Client: The target is a response regulator from Methanoregula, possibly just one domain of it: MAKVLIIEDSSFQRKILSEILTESGFEVILTENGREGIERTEQLKPDLIITDLLMPDVNGFQVLEALRAKKLNVPVIIVTSDIQKTTALRCRDLGAHAVLNKPVNKDQVLSAVRDAIRVQ

The starting design is a nanobody: QVQLVESGGGLVQAGGSLRLSCAASGIPFKKYNAAWYRQDPGKQRALVARILQGDIAEYDDSVKGRFTISRDNAKNTVHLQMNSLKPEDTAVYYCNAITDSEGANYWGQGTQVTVSS

The predicted pose of the binder on its target:
Amino acid sequence: MAKVLIIEDSSFQRKILSEILTESGFEVILTENGREGIERTEQLKPDLIITDLLMPDVNGFQVLEALRAKKLNVPVIIVTSDIQKTTALRCRDLGAHAVLNKPVNKDQVLSAVRDAIRVQ
Amino acid sequence: QVQLVESGGGLVQAGGSLRLSCAASGIPFKKYNAAWYRQDPGKQRALVARILQGDIAEYDDSVKGRFTISRDNAKNTVHLQMNSLKPEDTAVYYCNAITDSEGANYWGQGTQVTVSS
């Protein structure tokens, strides 16, 4: 069972993502901020991370940078309200697998997750 | 120079209401995600409510239906209307504004909310 780690400071958004993923057979790890997300990634070695981009303190760019610095090869899906093309390019330059714009729907999330995990 | 200034905190009896305000200078709030966070002693700040650039609001489950976040672009302010207050709502509340890939992230100084039983 693939393990997906979620980094999201909104309890409502964490609940929505958790329900989408668990209903589709994924194990979900919930974290509330970027620092916790990085720590739990090291500890639990998830198959995938979904992270919000615009978070205070440790943001999604810093999550991507930390994973690279720690040589953690976990694919990352960014979810953001920022629709600028430069934001998406920067995320991909930092190694993000995909960038999704809020609001996201179930089909968008599952498509990106399955693509990133390469279920075979 | 960017400054966020909170006001409207104070002491209130359970069941009462407060309206928090956050006035911004140096940034146009309409171009930011604006949020209220709370901090309990010894804990990290936790999201209470957020209003996105498109004026979509997100709420923590514990405050949904009781609190309302709103934005007044003409006054460059963000508000948190806090109704049906409970002693558990006692905390320091911080205003936050964050935008784009450059990591622009601003905090207010915090305002105390105390709800007595």

How does it sit?

Consultant: Structures and outcomes here all come from computation, with no experiment behind them. Numbering runs sequentially along each chain, not by an antibody scheme. The binder's Arg50, in CDR2, forms salt bridges with the target's Glu8, Asp9 and Asp52, while CDR3 covers the target's loop from Leu54 to Pro56. The framework helps too: Tyr37, Gln44 and Asp60 hydrogen-bond to the target's Asp9, Asn33 and Ser11, respectively.

Client: What does the first trial, arginine 50 to glycine, do?

Consultant: Besides bridging those acids, Arg50 lies near the target's like-charged Lys102. With the replacement, predicted binding is weaker. No reliable pose emerges, probably because the acidic cluster loses its positive partner.

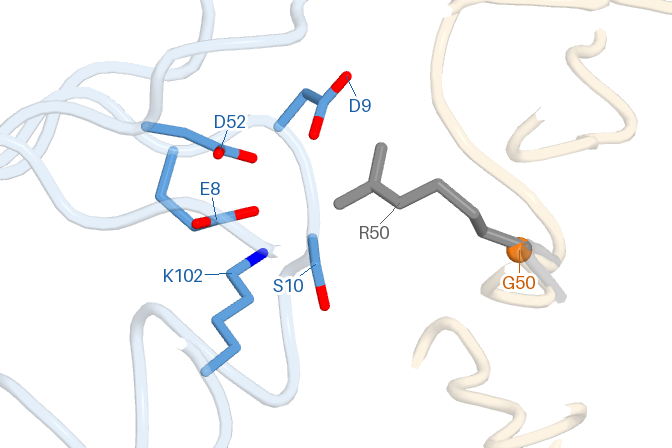
Arginine 50 to glycine, overlaid on the earlier pose near the target's Glu8, Asp9 and Asp52, with old side chains gray, new ones orange and target residues blue. Throughout, dashed lines are the polar contacts of just the one model drawn; some don't hold up in repeat predictions, and the text doesn't count them.

Client: And isoleucine 98 to valine, in CDR3?

Consultant: Ile98 rests against the target's Leu54 and Met55. The replacement is predicted to stabilize the complex, so this becomes the working design. Valine touches Leu54 and Pro56, and hydrogen bonds appear from the binder's Asn105 and Trp107 to the target's Asp57, and from the binder's Asp100 backbone to the target's Arg90. A smaller side chain may let CDR3 settle closer.

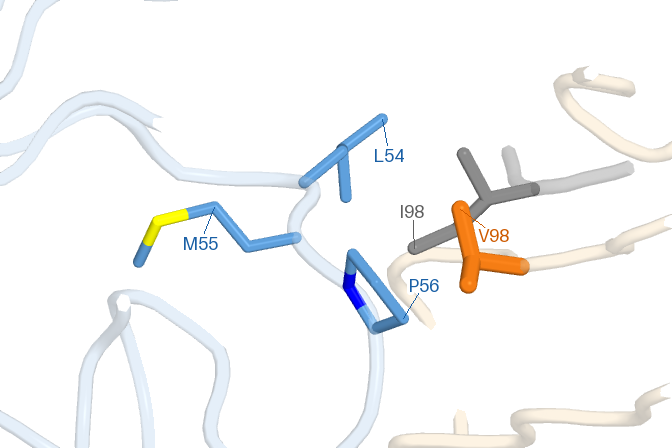
Isoleucine 98 to valine beside the target's Leu54, Met55 and Pro56.

Client: What about leucine 52 to tyrosine with serine 101 to glutamine?

Consultant: Leu52, in CDR2, leans on the target's Ser81; Ser101, in CDR3, has no lasting contact. This variant is expected to be a stronger binder, and both replacements stay. Tyrosine still meets Ser81 and glutamine remains free. The binder's Glu58 gains a hydrogen bond to the target's Ser10, though salt bridges to the target's Asp52 and Lys102 disappear. Neither replacement can be credited alone.

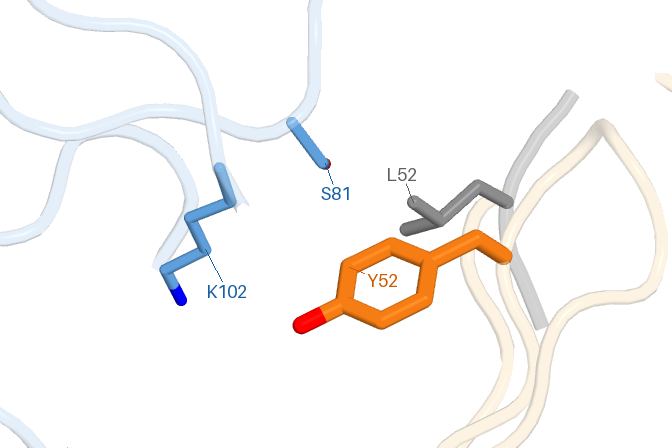
Leucine 52 to tyrosine near the target's Ser81 and Lys102.

Client: Arginine 50 to tyrosine?

Consultant: In the working design, Arg50 pairs with the target's Asp9. Predicted binding is much weaker, with no dependable pose. Bulk and a hydroxyl apparently cannot substitute for charge.

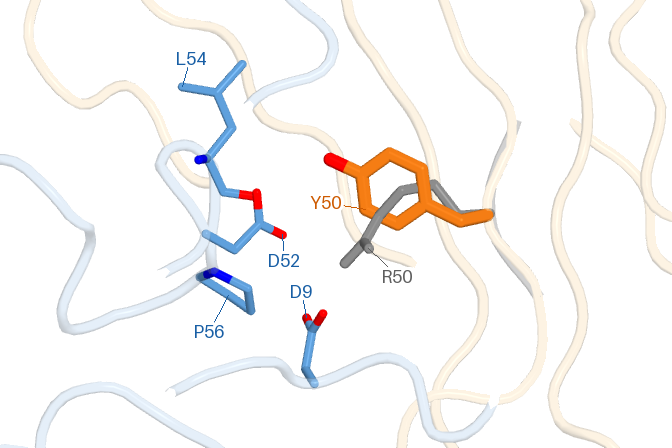
Arginine 50 to tyrosine, overlaid on the earlier pose near the target's Asp9 and Asp52.

Client: How does valine 98 to tyrosine fare?

Consultant: Val98 nestles against the target's Leu54 and Pro56. Tyrosine is predicted to destabilize the complex severely. The binder's placement becomes uncertain, suggesting the ring has too little room.

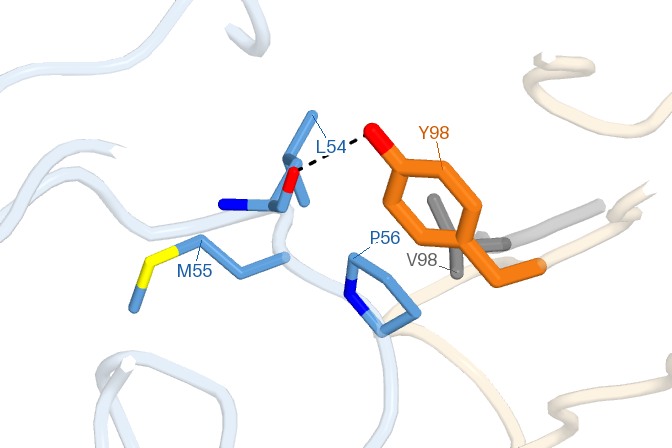
Valine 98 to tyrosine by the target's Leu54, Met55 and Pro56.

Client: And valine 98 to leucine?

Consultant: Starting from the same valine contacts, this gives an expected weaker binder. Leucine reaches the target's Met55 as well as Leu54 and Pro56, so touching more need not mean fitting better. Its length may hold CDR3 away.

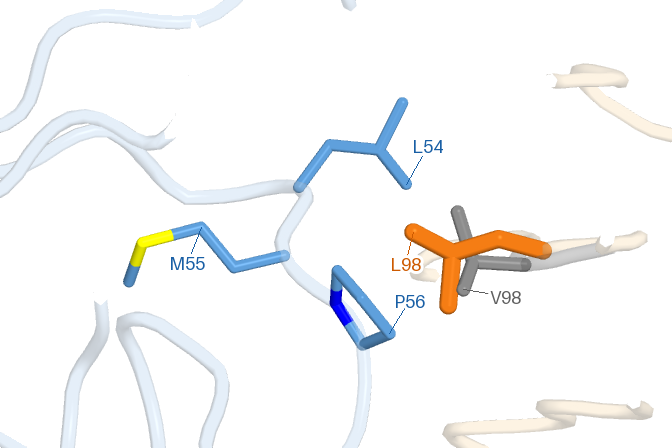
Valine 98 to leucine against the target's Leu54, Met55 and Pro56.

Client: What happens with asparagine 96 to valine?

Consultant: Asn96, at the base of CDR3, lies against the target's Pro56. Predicted binding becomes far weaker. Valine only grazes the proline, and the binder's Asn105 loses its hydrogen bond to the target's Asp57. Salt bridges to the target's Asp52 and Lys102 return, but seemingly cannot make up for a disturbed CDR3.

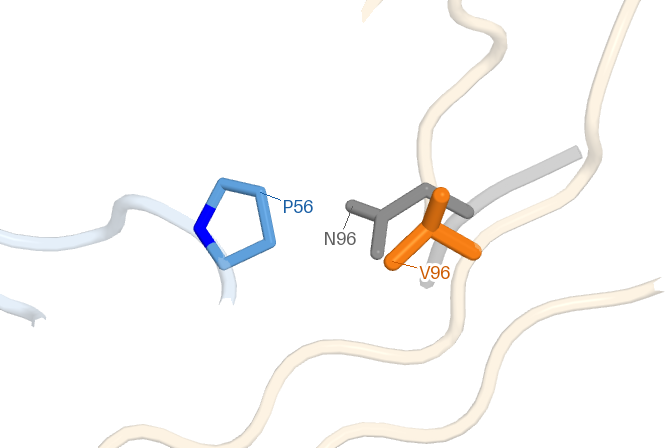
Asparagine 96 to valine next to the target's Pro56.

Client: Tyrosine 52 to phenylalanine with glutamate 58 to lysine?

Consultant: Tyr52 contacts the target's Ser81, and Glu58, also in CDR2, bonds to the target's Ser10 while near the like-charged Glu8. Together the replacements are predicted to destabilize the complex greatly. No convincing pose remains. Losing the Ser10 bond may matter, but so may the missing hydroxyl.

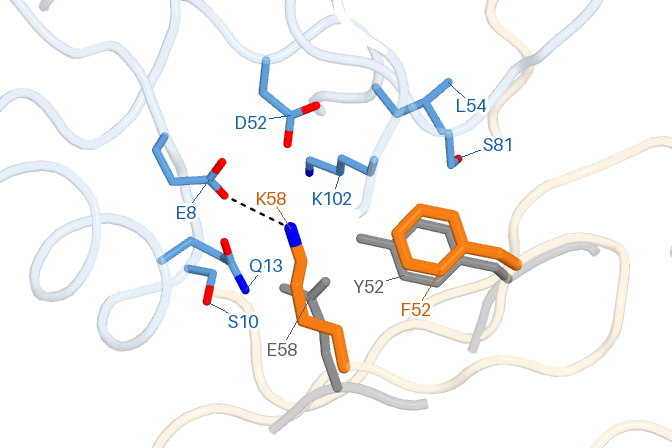
Glutamate 58 to lysine and tyrosine 52 to phenylalanine near the target's Glu8, Ser10 and Ser81.

Client: What of isoleucine 56 to arginine?

Consultant: This CDR2 isoleucine has no consistent target contact. With arginine, predicted binding is stronger, and it joins the working design. It merely brushes the target's Ser81 and Lys102, which does not explain the gain.

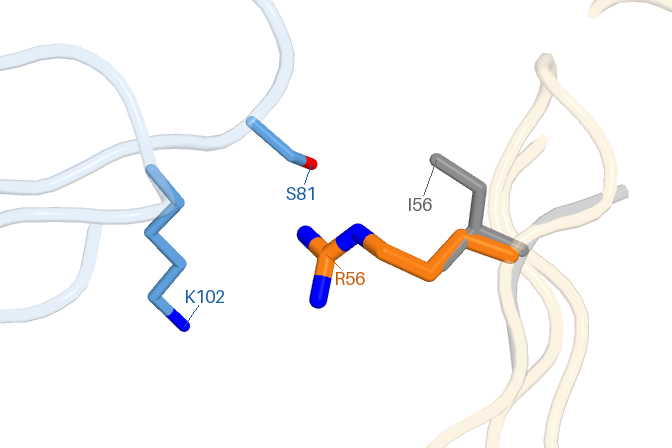
Isoleucine 56 to arginine near the target's Ser81 and Lys102.

Client: Asparagine 33 to aspartate with arginine 50 to isoleucine?

Consultant: The binder's Asn33, in CDR1, now skims the target's Leu54 and Ser81, while Arg50 pairs with the target's Asp9. A much weaker binder is expected, and its pose is unresolved. Losing arginine could suffice, though an added acid near an acidic surface may contribute.

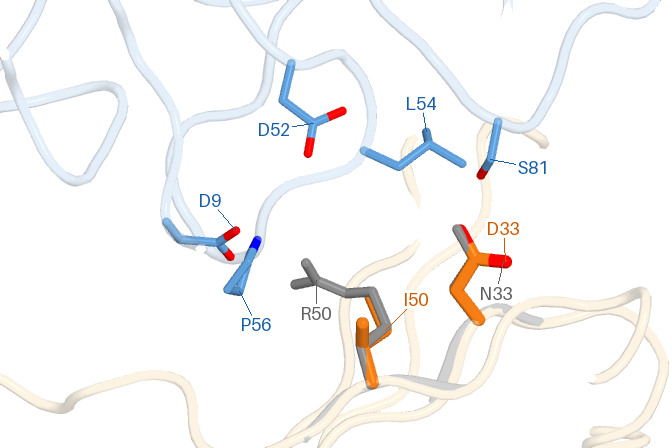
Arginine 50 to isoleucine and asparagine 33 to aspartate, overlaid on the earlier pose near the target's Asp9, Leu54 and Ser81.

Client: How about glutamate 58 to glycine with asparagine 105 to valine?

Consultant: Glu58 bonds to the target's Ser10 and touches Gln13; Asn105, in CDR3, meets the target's Pro56 and bonds to Asp57. The pair is predicted to destabilize the complex sharply, leaving no trustworthy pose. Neither new residue has a hydrogen-bonding side chain, so two anchors probably go at once.

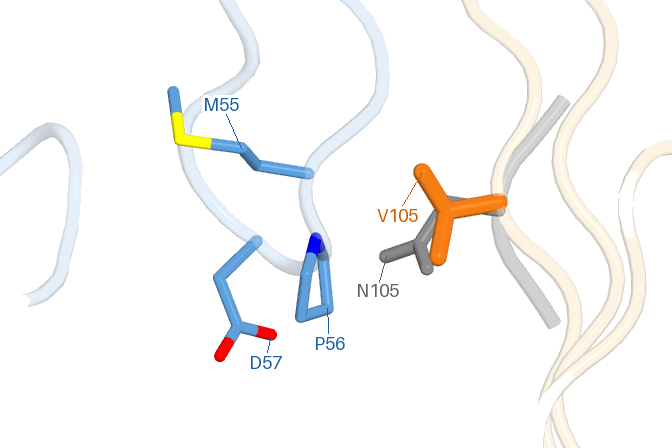
Asparagine 105 to valine beside the target's Pro56 and Asp57.

Client: Asparagine 33 to tyrosine with tyrosine 59 to valine?

Consultant: The binder's Asn33 lightly touches the target's Leu54 and Ser81, and Tyr59, in CDR2, grazes the target's Phe12. Predicted binding is far weaker. Tyr33 presses on Leu54, Val59 makes no stable contact, and the binder's Val98, Asn96 and Glu58 lose their holds on the target's Leu54, Pro56 and Ser10. The new ring may crowd CDR3, though the replacements cannot be separated.

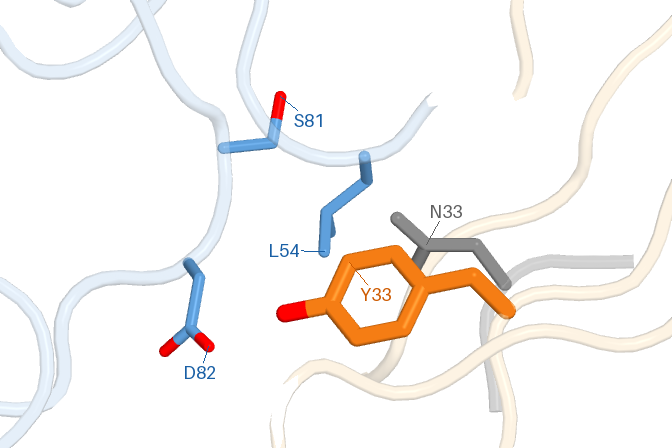
Asparagine 33 to tyrosine near the target's Leu54, Ser81 and Asp82.

Client: And glutamate 58 to aspartate with asparagine 105 to tyrosine?

Consultant: Again, the old residues bond to the target's Ser10 and Asp57. This variant is expected to be a weaker binder. Asp58 touches the target's Phe12 and bonds to Gln13 instead, while Tyr105 lies on the target's Pro56 and Asp57 without bonding. Either lost bond could be responsible.

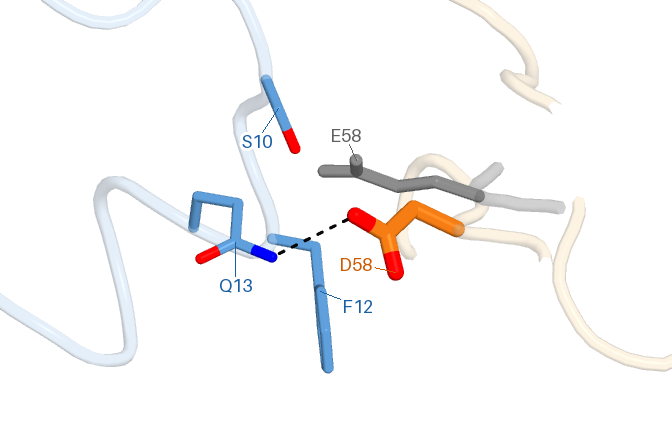
Glutamate 58 to aspartate by the target's Ser10, Phe12 and Gln13.

Client: What does valine 98 to threonine do?

Consultant: Val98 sits on the target's Leu54 and Pro56. Threonine is predicted to destabilize the complex substantially. It keeps only Pro56, and the binder's Asn96 slips off that proline. As the shapes are similar, the hydroxyl probably suits this nonpolar patch poorly.

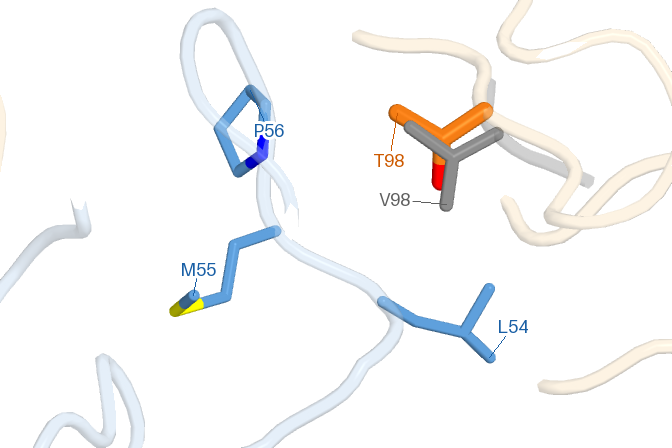
Valine 98 to threonine beside the target's Leu54, Met55 and Pro56.

Client: Threonine 99 to serine?

Consultant: Thr99, in CDR3, scarcely reaches the target's Leu54. Predicted binding is much weaker. Serine has no persistent contact, and the binder's Asn96 and Trp107 lose packing against the target's Pro56 and Asp57, although the binder's Gln101 gains a bond to the target's Gln84. Threonine's branch may help shape the loop.

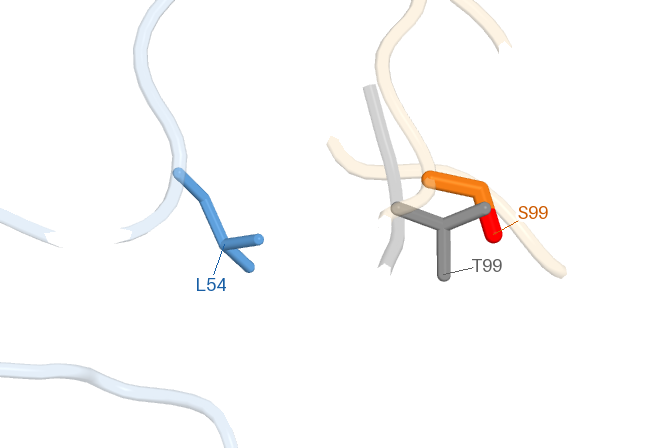
Threonine 99 to serine near the target's Leu54.

Client: Tyrosine 52 to serine with arginine 56 to aspartate?

Consultant: Tyr52 rests on the target's Ser81, and Arg56 brushes Ser81 and the target's Lys102. The result is expected to be a far weaker binder, without a settled pose. Lost ring packing, extra negative charge facing an acidic site, or both could explain it.

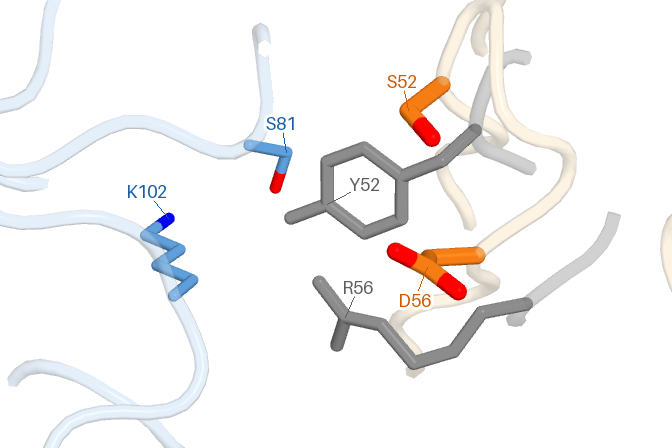
Tyrosine 52 to serine and arginine 56 to aspartate near the target's Ser81 and Lys102.

Client: What about aspartate 100 to valine with asparagine 105 to serine?

Consultant: Asp100, in CDR3, touches the target's Phe61 and bonds to Thr87, but lies near the like-charged Asp82. Asn105 meets the target's Pro56 and bonds to Asp57. These replacements are predicted to stabilize the complex, and both are kept. Val100 packs against the target's Leu54, Ser105 retains Pro56 and bonds to Asp57's backbone, and the binder's Gly103 backbone bonds to the target's Asn59. Trading repulsion for nonpolar contact plausibly helps, though neither replacement is assessed alone.

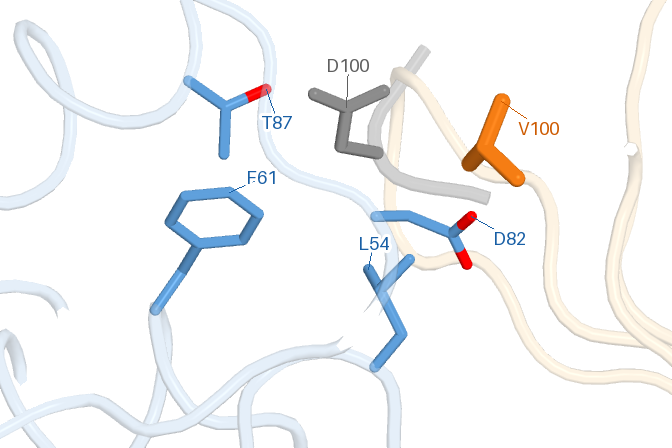
Aspartate 100 to valine among the target's Leu54, Phe61, Asp82 and Thr87.

Client: Which design is best overall?

Consultant: That one, with Tyr52, Arg56, Val98, Val100, Gln101 and Ser105. Its modelled interface is confident, and predicted binding is much stronger than at the start: QVQLVESGGGLVQAGGSLRLSCAASGIPFKKYNAAWYRQDPGKQRALVARIYQGDRAEYDDSVKGRFTISRDNAKNTVHLQMNSLKPEDTAVYYCNAVTVQEGASYWGQGTQVTVSS

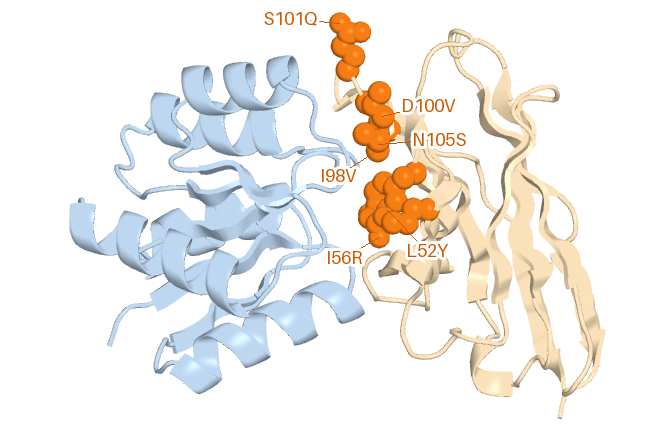
The final complex, with the target pale blue, the binder pale orange and side chains differing from the start as orange spheres.

Client: So what does this target want from a binder?

Consultant: The predictions favor Arg50 facing the target's Asp9, and a small nonpolar valine at binder position 98 against the target's Leu54 and Pro56, supported by Asn96 and Thr99. Arg56 is favored for unclear reasons. Evidence from paired replacements also points to Tyr52 on the target's Ser81, Glu58 bonding to its Ser10, a nonpolar residue at 100, and a small hydrogen-bonding one at 105 beside its Asp57. The framework's Tyr37, Gln44, Leu47, Asp60 and Trp107 complete the interface, though none is varied. The predictions argue against removing the charge at 50, adding bulk or polarity at 98, and loosening CDR3's hold on the target's loop from Leu54 to Asp57.